Q: Which surface does this minibinder cover on its target, a bacterial BspA family leucine-rich repeat surface protein?

The target sequence is: MKYQPKNTIELEVLLSDESIYLGDIDTSLITDMSCLFANDIGAKCPNRKDFSGISSWDVSKVTDMSHMFEHCYVFNENISVWDVSFVKNMERMFDECNFFAQDISSWDVSGCENMSGMFSGCYAFNQPLNSWNMGKVRDMSDMFSTAETFN

The starting binder is: SMNDLRKELIALFARTLKKAAKAVEELRKSKKMSKKEKKKRKAYLRYVIRMLIKRTGEALATEGYFDDDQRKILKGIRKKAKKLLAKLEKVN

Predicted starting complex, target first:
């Protein structure tokens, strides 16, 4: 890998160059990926359409993925191999990812505390999540809501 | 160049501040939004503005990464974001 950003700020700087292949980025030092690709006013790297290579990202130290792909309407990359076991916040992670349909049932979410709106507007999502241990989840409100977002 | 990319991040922070300020003003002026909707929108904007304050702070704490002119702009954005948060908290 050609790049190893030391924190989210350095990662965001790299991501502003859309010619940098995501698979060339060693993300192993990153702990906060909240809003990373969101298409909302809180966006860190808005308007990305090509996520090829993102499956290779090491997310094992990430604790916050809230809003990470919020309003990424066509996002459907295979992220089933991600180790999300340290993630505590998945609030609206795939909000309005209308075509997202990847099988993430293998994810260890036992440490996650917030899944509010996680799959809101995920019209294509129909994966069984019976294997998920949601024992620490404190907020599941609107997790599968099809309600229109107020944006 | 990496310097150009750093400038792009700062421009994004500035756009985020502008969009958040517009949204706070729209929330303050709204007459048709229910109390529940207004509370929800206020909480979201609080999150966005707090994240901008955190991100600009993290950028300033990243030693040697931004030059003096870039750091001056970052400090200005952070100060304005703190003022905007205070303005948001006064919205009923």
């Amino acid at each position: 890998m050609k790049y190893q950003p030391k924190n989210t700020i350095e990662l965001e700087v790299l991501l502003s160059d859309e010619s940098i292949y995501l698979g060339d980025i060693d993300t192993s030092l990153i702990t906060d990926m909240s809003c990373l690709f969101a298409n909302d006013i809180g966006a860190k790297c808005p308007n990305r359409k090509d996520f090829s290579g993102i499956s290779s990202w090491d997310v094992s130290k990430v604790t916050d993925m809230s809003h990470m792909f919020e309003h990424c309407y066509v996002f459907n990359e295979n992220i089933s191999v991600w180790d999300v076991s340290f993630v505590k916040n998945m609030e609206r992670m795939f909000d309005e990812c209308n075509f997202f349909a990847q099988d993430i049932s293998s994810w260890d979410v036992s440490g996650c505390e917030n899944m509010s709106g996680m799959f809101s507007g995920c019209y294509a999502f129909n994966q069984p999540l019976n294997s998920w241990n949601m024992g620490k989840v404190r907020d599941m409100s609107d997790m599968f809501s099809t309600a229109e977002t107020f944006n | 160049s990496m310097n150009d990319l750093r400038k792009e991040l700062i421009a994004l922070f500035a756009r985020t501040l502008k969009k958040a300020a517009k949204a706070v003003e729209e929330l303050r002026k709204s007459k048709k939004m229910s109390k529940k909707e207004k509370k929800k929108r206020k909480a979201y904007l609080r999150y966005v503005i707090r994240m901008l304050i955190k991100r600009t702070g993290e950028a300033l704490a990243t030693e040697g990464y931004f030059d003096d002119d870039q750091r001056k702009i970052l400090k200005g954005i952070r100060k304005k974001a703190k003022k905007l948060l205070a303005k948001l908290e006064k919205v009923n």

A: It covers a target helix bearing Ile9, Glu12 and Val13, plus neighbouring loops that include Asp32, Ile41 and Lys44. Two binder helices and a loop lie across this mix of greasy and charged side chains. All structures and binding outcomes here are computed, and none is measured.

Q: Does the variant with Met2Val and Leu9Phe bind more tightly or more loosely than the start?

A: Far more loosely, by prediction. In the binder's first helix, Met2 rests on target Leu14, and Leu9 on target Ile9, Glu12 and Val13. The variant has no reliable placement. A shorter valine may lose reach and a phenyl ring may crowd the helix, but this pair cannot separate the two effects.

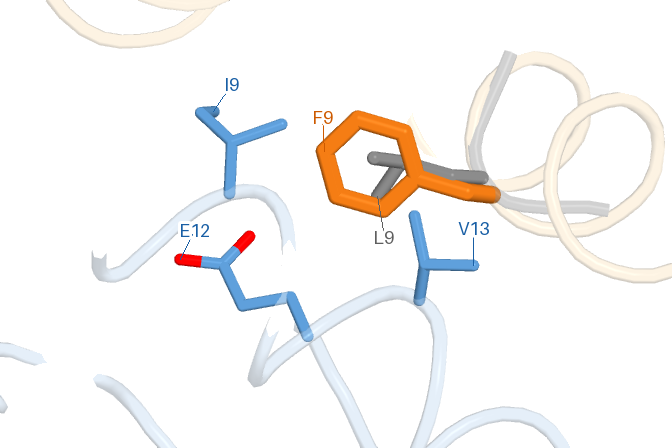
Leu9Phe beside target Ile9, Glu12 and Val13, with the old side chain gray, the new one orange and target residues blue. Throughout, dashed lines are the polar contacts of just the one model drawn; the text follows the consensus of the predictions, so the two can differ.

Q: Is Tyr65Trp worth synthesizing for tighter binding?

A: No, it is predicted to bind far worse. Tyr65, in the binder's loop, lies against target Glu10 and Val13. With tryptophan, no convincing complex emerges, so the larger ring may not fit there.

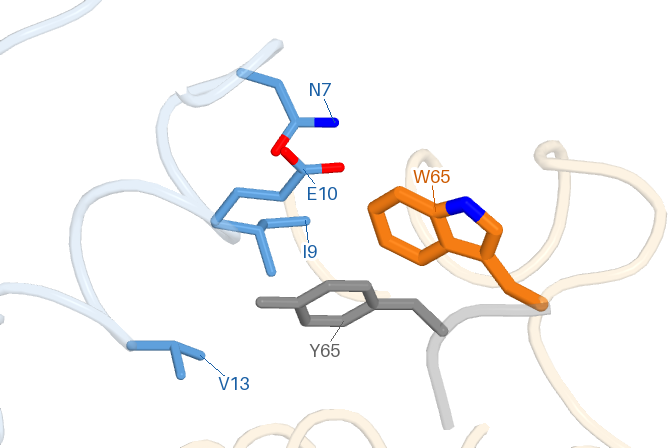
Tyr65Trp with target Asn7, Ile9, Glu10 and Val13.

Q: Is Glu58Lys going to bind worse?

A: Yes, far worse in the prediction. Glu58, in the binder's second helix, sits near the like-charged target Asp32, so reversing its charge looks attractive. Yet the variant's position becomes uncertain, which that contact does not explain.

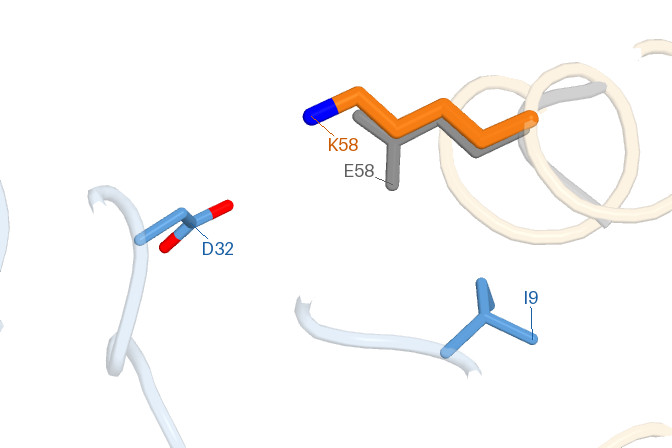
Glu58Lys laid onto the earlier design's pose, with target Ile9 and Asp32.

Q: Would Glu8Arg help or hurt?

A: It is predicted to help greatly, and becomes the best design so far. Glu8, in the binder's first helix, only grazes target Ser16. Arginine lies against that serine and hydrogen bonds to its backbone, probably because it is longer and can donate hydrogen bonds.

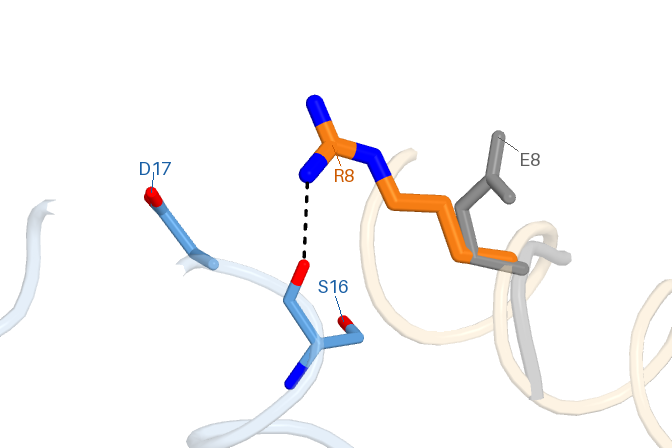
Glu8Arg with target Ser16 and Asp17.

Q: With Arg8 kept, does Arg55Asn tighten or loosen binding?

A: It loosens predicted binding greatly. Arg55, in the binder's second helix, forms a salt bridge with target Glu12 and touches target Lys44. The variant cannot be placed with confidence, plausibly because short, neutral asparagine cannot replace that bridge.

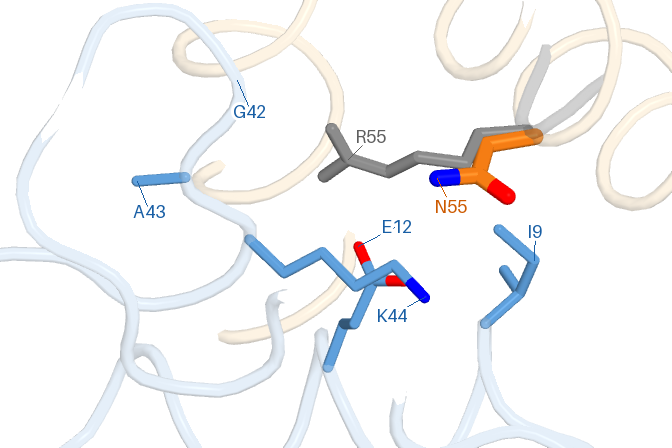
Arg55Asn laid onto the earlier design's pose, with target Ile9, Glu12 and Lys44.

Q: Is Arg8Leu with Tyr65Val worth making?

A: No, expect far weaker binding. Leucine cannot make the arginine's hydrogen bond to target Ser16, and valine offers less surface than tyrosine to target Glu10 and Val13. No dependable structure results, and either mutation could be responsible.

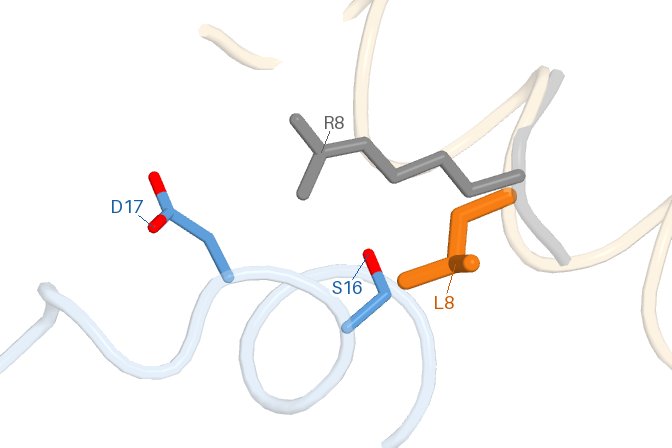
Arg8Leu laid onto the earlier design's pose, with target Ser16 and Asp17.

Q: Will Leu5Ser with Arg55His bind worse?

A: Yes, modelled binding is far worse, with no settled arrangement. Binder Leu5 covers target Val13 and Asp17, which small, polar serine would probably do poorly. Histidine, short and mostly neutral, seems a poor substitute in the bridge to target Glu12. Neither effect is isolated.

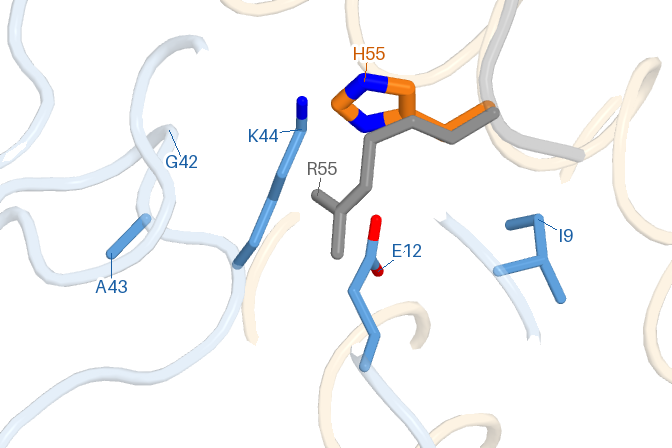
Arg55His with target Ile9, Glu12 and Lys44.

Q: Does Phe13Tyr help or hurt the interaction?

A: It helps greatly in the prediction, and joins Arg8 in the best design so far. Phe13, in the binder's first helix, only brushes target Ile9 and Glu12. Tyrosine hydrogen bonds to that glutamate, suggesting that the added hydroxyl gives the charge a partner the bare ring could not. Nearby packing shifts too, with binder Arg55 leaving target Lys44 for Ile9.

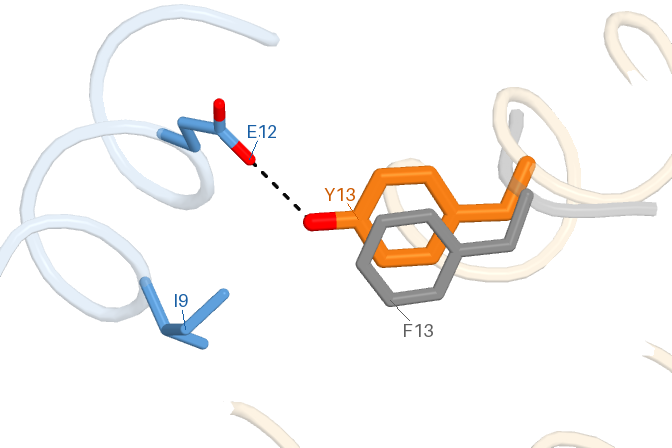
Phe13Tyr with target Ile9 and Glu12.

Q: On that design, is binding tighter or looser with Met2Val alone?

A: Much looser, as computed. Methionine reaches target Leu14, whereas valine just skims target Val13, and binder Tyr44 also loses its packing on target Ile41. A long, flexible side chain seems to suit this end of the helix.

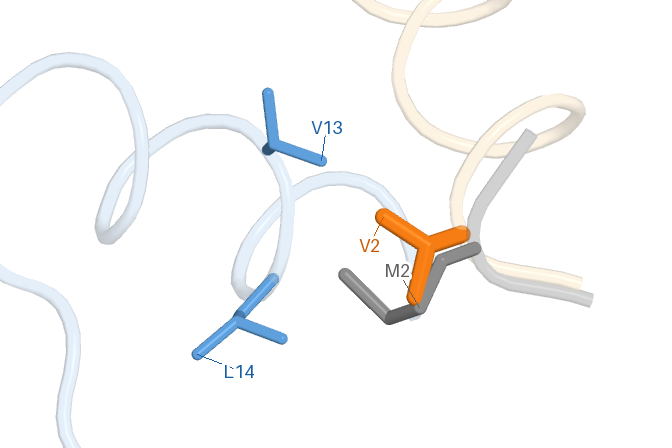
Met2Val with target Val13 and Leu14.

Q: Does Tyr44Asn merit synthesis?

A: No, it is expected to bind worse. Tyr44, in the binder's second helix, hydrogen bonds to target Asp40 and leans on both Asp40 and Ile41. Asparagine makes only glancing contact with target Arg92, apparently too small to do the ring's job.

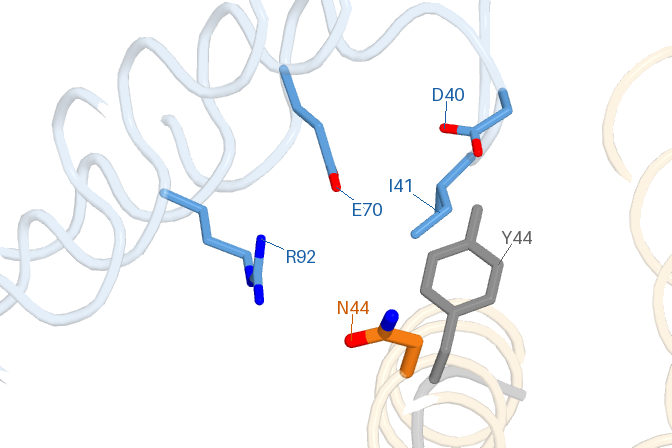
Tyr44Asn with target Asp40, Ile41 and Arg92.

Q: Is Tyr47Phe going to weaken binding?

A: No, predicted binding is about equal, so tyrosine stays. In the binder's second helix, tyrosine touches target His67, while phenylalanine touches target Cys35 and His67. The hydroxyl appears dispensable here.

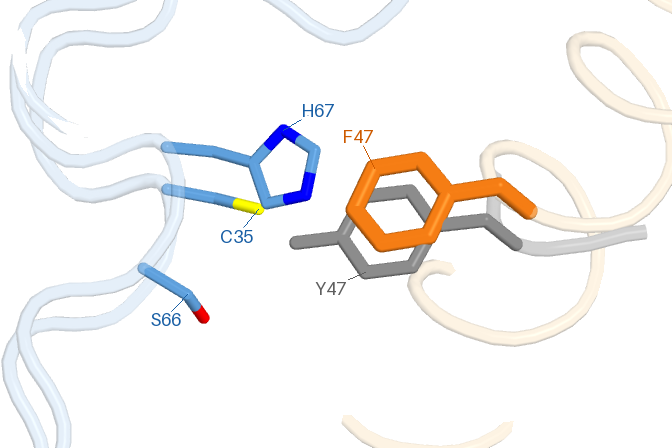
Tyr47Phe with target Cys35, Ser66 and His67.

Q: Would Lys19Leu with Thr62Ile help or hurt?

A: Help, by prediction, and both enter the best design so far. Leucine keeps the lysine's contact with target Ile41. In the binder's loop, isoleucine trades the threonine's hydrogen bond to target Asn7 for packing on target Ile9. Binder Leu12 and Tyr13 gain contacts as well. Pairing greasy side chains with the target's isoleucines plausibly helps, though neither mutation can be credited alone.

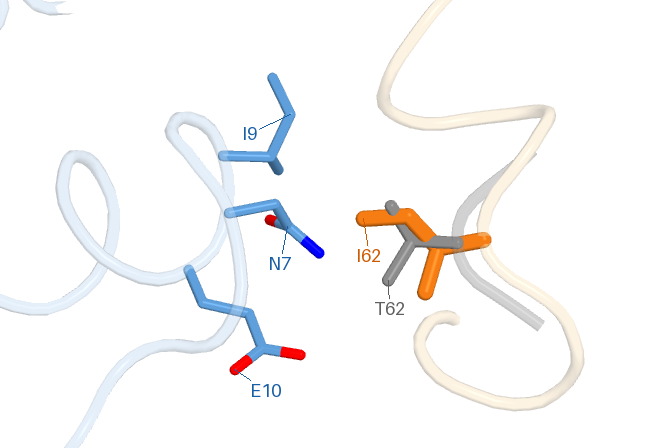
Thr62Ile with target Asn7, Ile9 and Glu10.

Q: Does adding Leu45Tyr and Ile62Leu make binding tighter or looser?

A: Neither, in the prediction, so they are not kept. Binder Leu45 hardly reaches target Ile41; tyrosine settles against it, but binder Tyr44 loses that packing. Binder Leu62 retains target Ile9 and adds Asn7. The gains and losses may cancel.

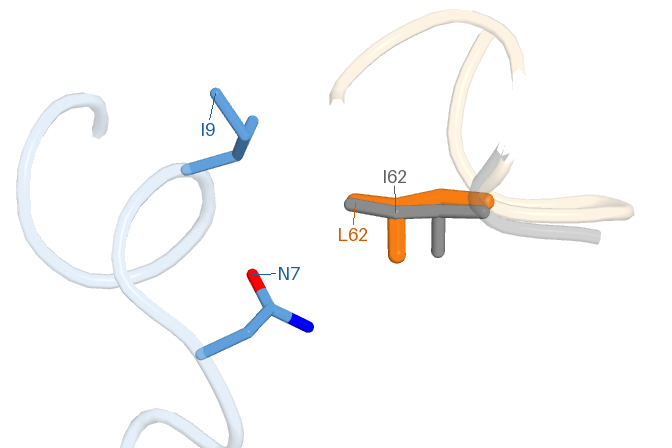
Ile62Leu with target Asn7 and Ile9.

Q: Is Tyr47Arg worth synthesizing for a tighter grip?

A: Probably not; computed binding looks unchanged, and tyrosine stays. Arginine keeps the contacts with target Cys35 and His67 and adds salt bridges to target Asp40 and Glu70. Other contacts come and go, and losses such as binder Thr16's hydrogen bond to target Ile41 may offset the bridges.

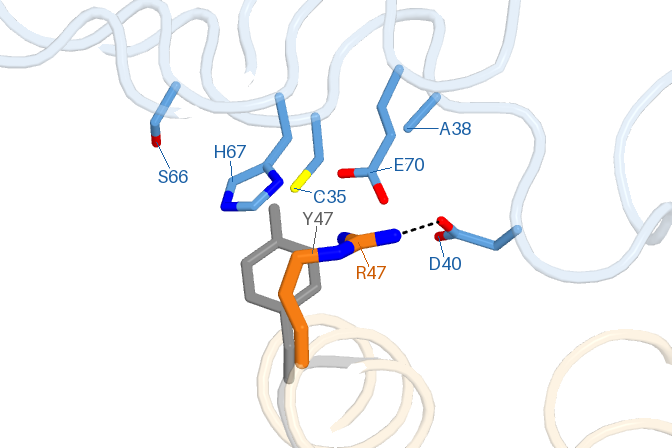
Tyr47Arg with target Cys35, Asp40, His67 and Glu70.

Q: Will Phe66Val bind worse?

A: Yes, far worse, as modelled. Phe66, in the binder's loop, presses on target Ile9, while valine finds no lasting contact. Binder Tyr65 picks up that isoleucine, but binder Arg8, Leu12 and Tyr13 each lose some packing. The ring's reach may help seat the whole binder.

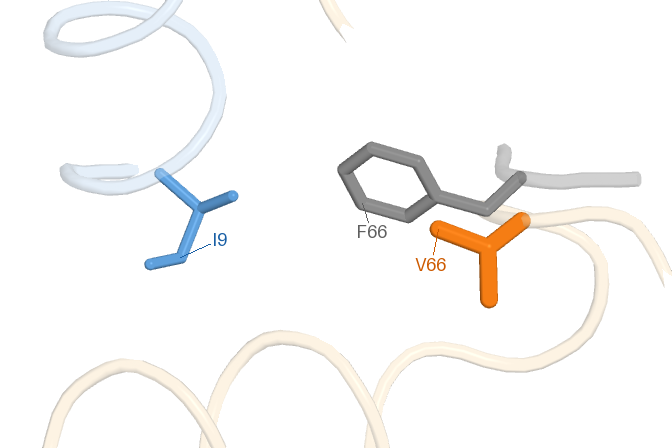
Phe66Val with target Ile9.

Q: Would Met2Phe with Arg6Ile help or hurt?

A: Hurt, according to the prediction. Phenylalanine meets target Val13 instead of Leu14, and isoleucine touches that same valine, as arginine does. Further along the helix, binder Thr16 loses its hold on target Ile41. Leaving target Leu14 echoes Met2Val, but Arg6Ile may share the blame.

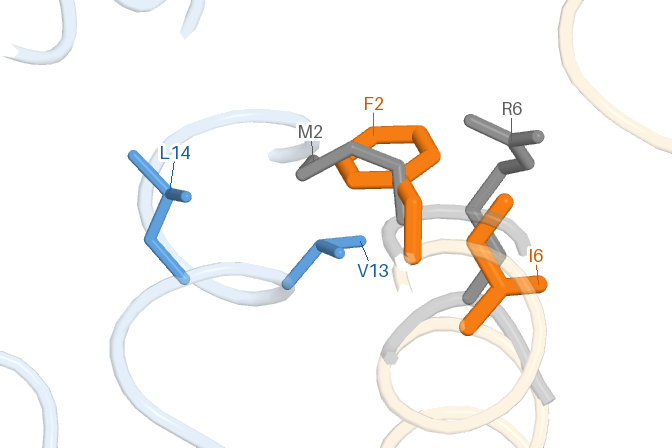
Met2Phe and Arg6Ile with target Val13 and Leu14.

Q: Does Ala20Asn with Ile62Gly bind more tightly or more loosely?

A: Far more loosely, by prediction, with no trustworthy placement. Binder Ala20 sits at the fringe of target Ile41, where polar asparagine may fit badly. Glycine removes the side chain covering target Ile9 and may slacken the binder's loop. Either could account for the result.

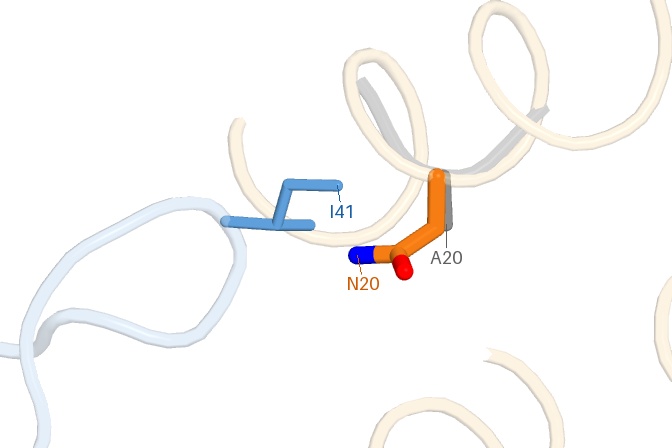
Ala20Asn laid onto the earlier design's pose, with target Ile41.

Q: Is Arg55Tyr with Ala59Tyr worth making?

A: No, expected binding is far worse, and the complex is left unresolved. In the best design so far, Arg55 bridges target Glu12 and Asp32 and hydrogen bonds to target Ser34. Both it and binder Ala59 touch target Ile9. The tyrosines remove the charge and may overfill that space.

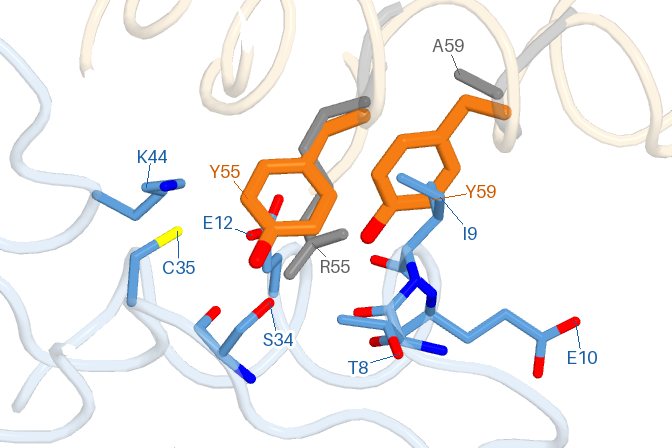
Arg55Tyr and Ala59Tyr laid onto the earlier design's pose, with target Ile9, Glu12 and Ser34.

Q: Which design is best overall?

A: The one carrying Glu8Arg, Phe13Tyr, Lys19Leu and Thr62Ile. It is predicted to bind far better than the start, with a confidently modelled interface.

Its sequence is: SMNDLRKRLIALYARTLKLAAKAVEELRKSKKMSKKEKKKRKAYLRYVIRMLIKRTGEALAIEGYFDDDQRKILKGIRKKAKKLLAKLEKVN

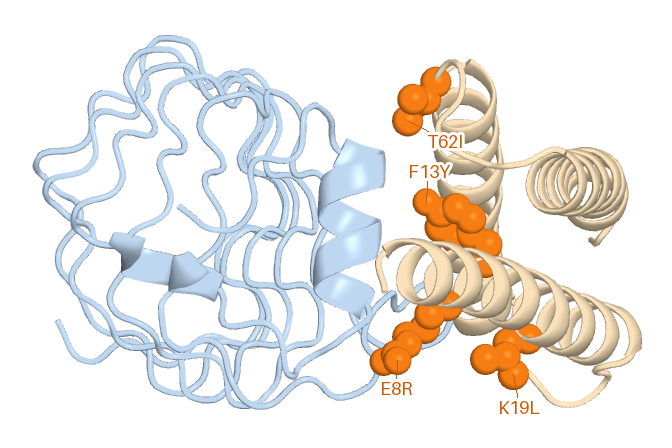
The whole final complex, with the target pale blue, the binder pale orange and side chains that differ from the start as orange spheres.

Q: What does this target want from a binder?

A: The predictions favor hydrophobic cover with well-placed polar partners. On the binder, Arg8 suits target Ser16, Tyr13 offers a hydroxyl to target Glu12, and long, positive Arg55 spans target Glu12 and Asp32. For packing, they favor the binder's flexible Met2 at target Leu14 and its rings Tyr44, Tyr65 and Phe66 at target Ile41, Val13 and Ile9, respectively. Aliphatic side chains at binder positions 19 and 62 are favored as a pair, while position 47 accepts tyrosine, phenylalanine or arginine.

They argue against shrinking binder Met2, Tyr44, Arg55 or Phe66, enlarging Tyr65 to tryptophan, or turning Glu58 into lysine. Charge matching alone is an unreliable guide, since even new salt bridges can leave predicted binding unchanged.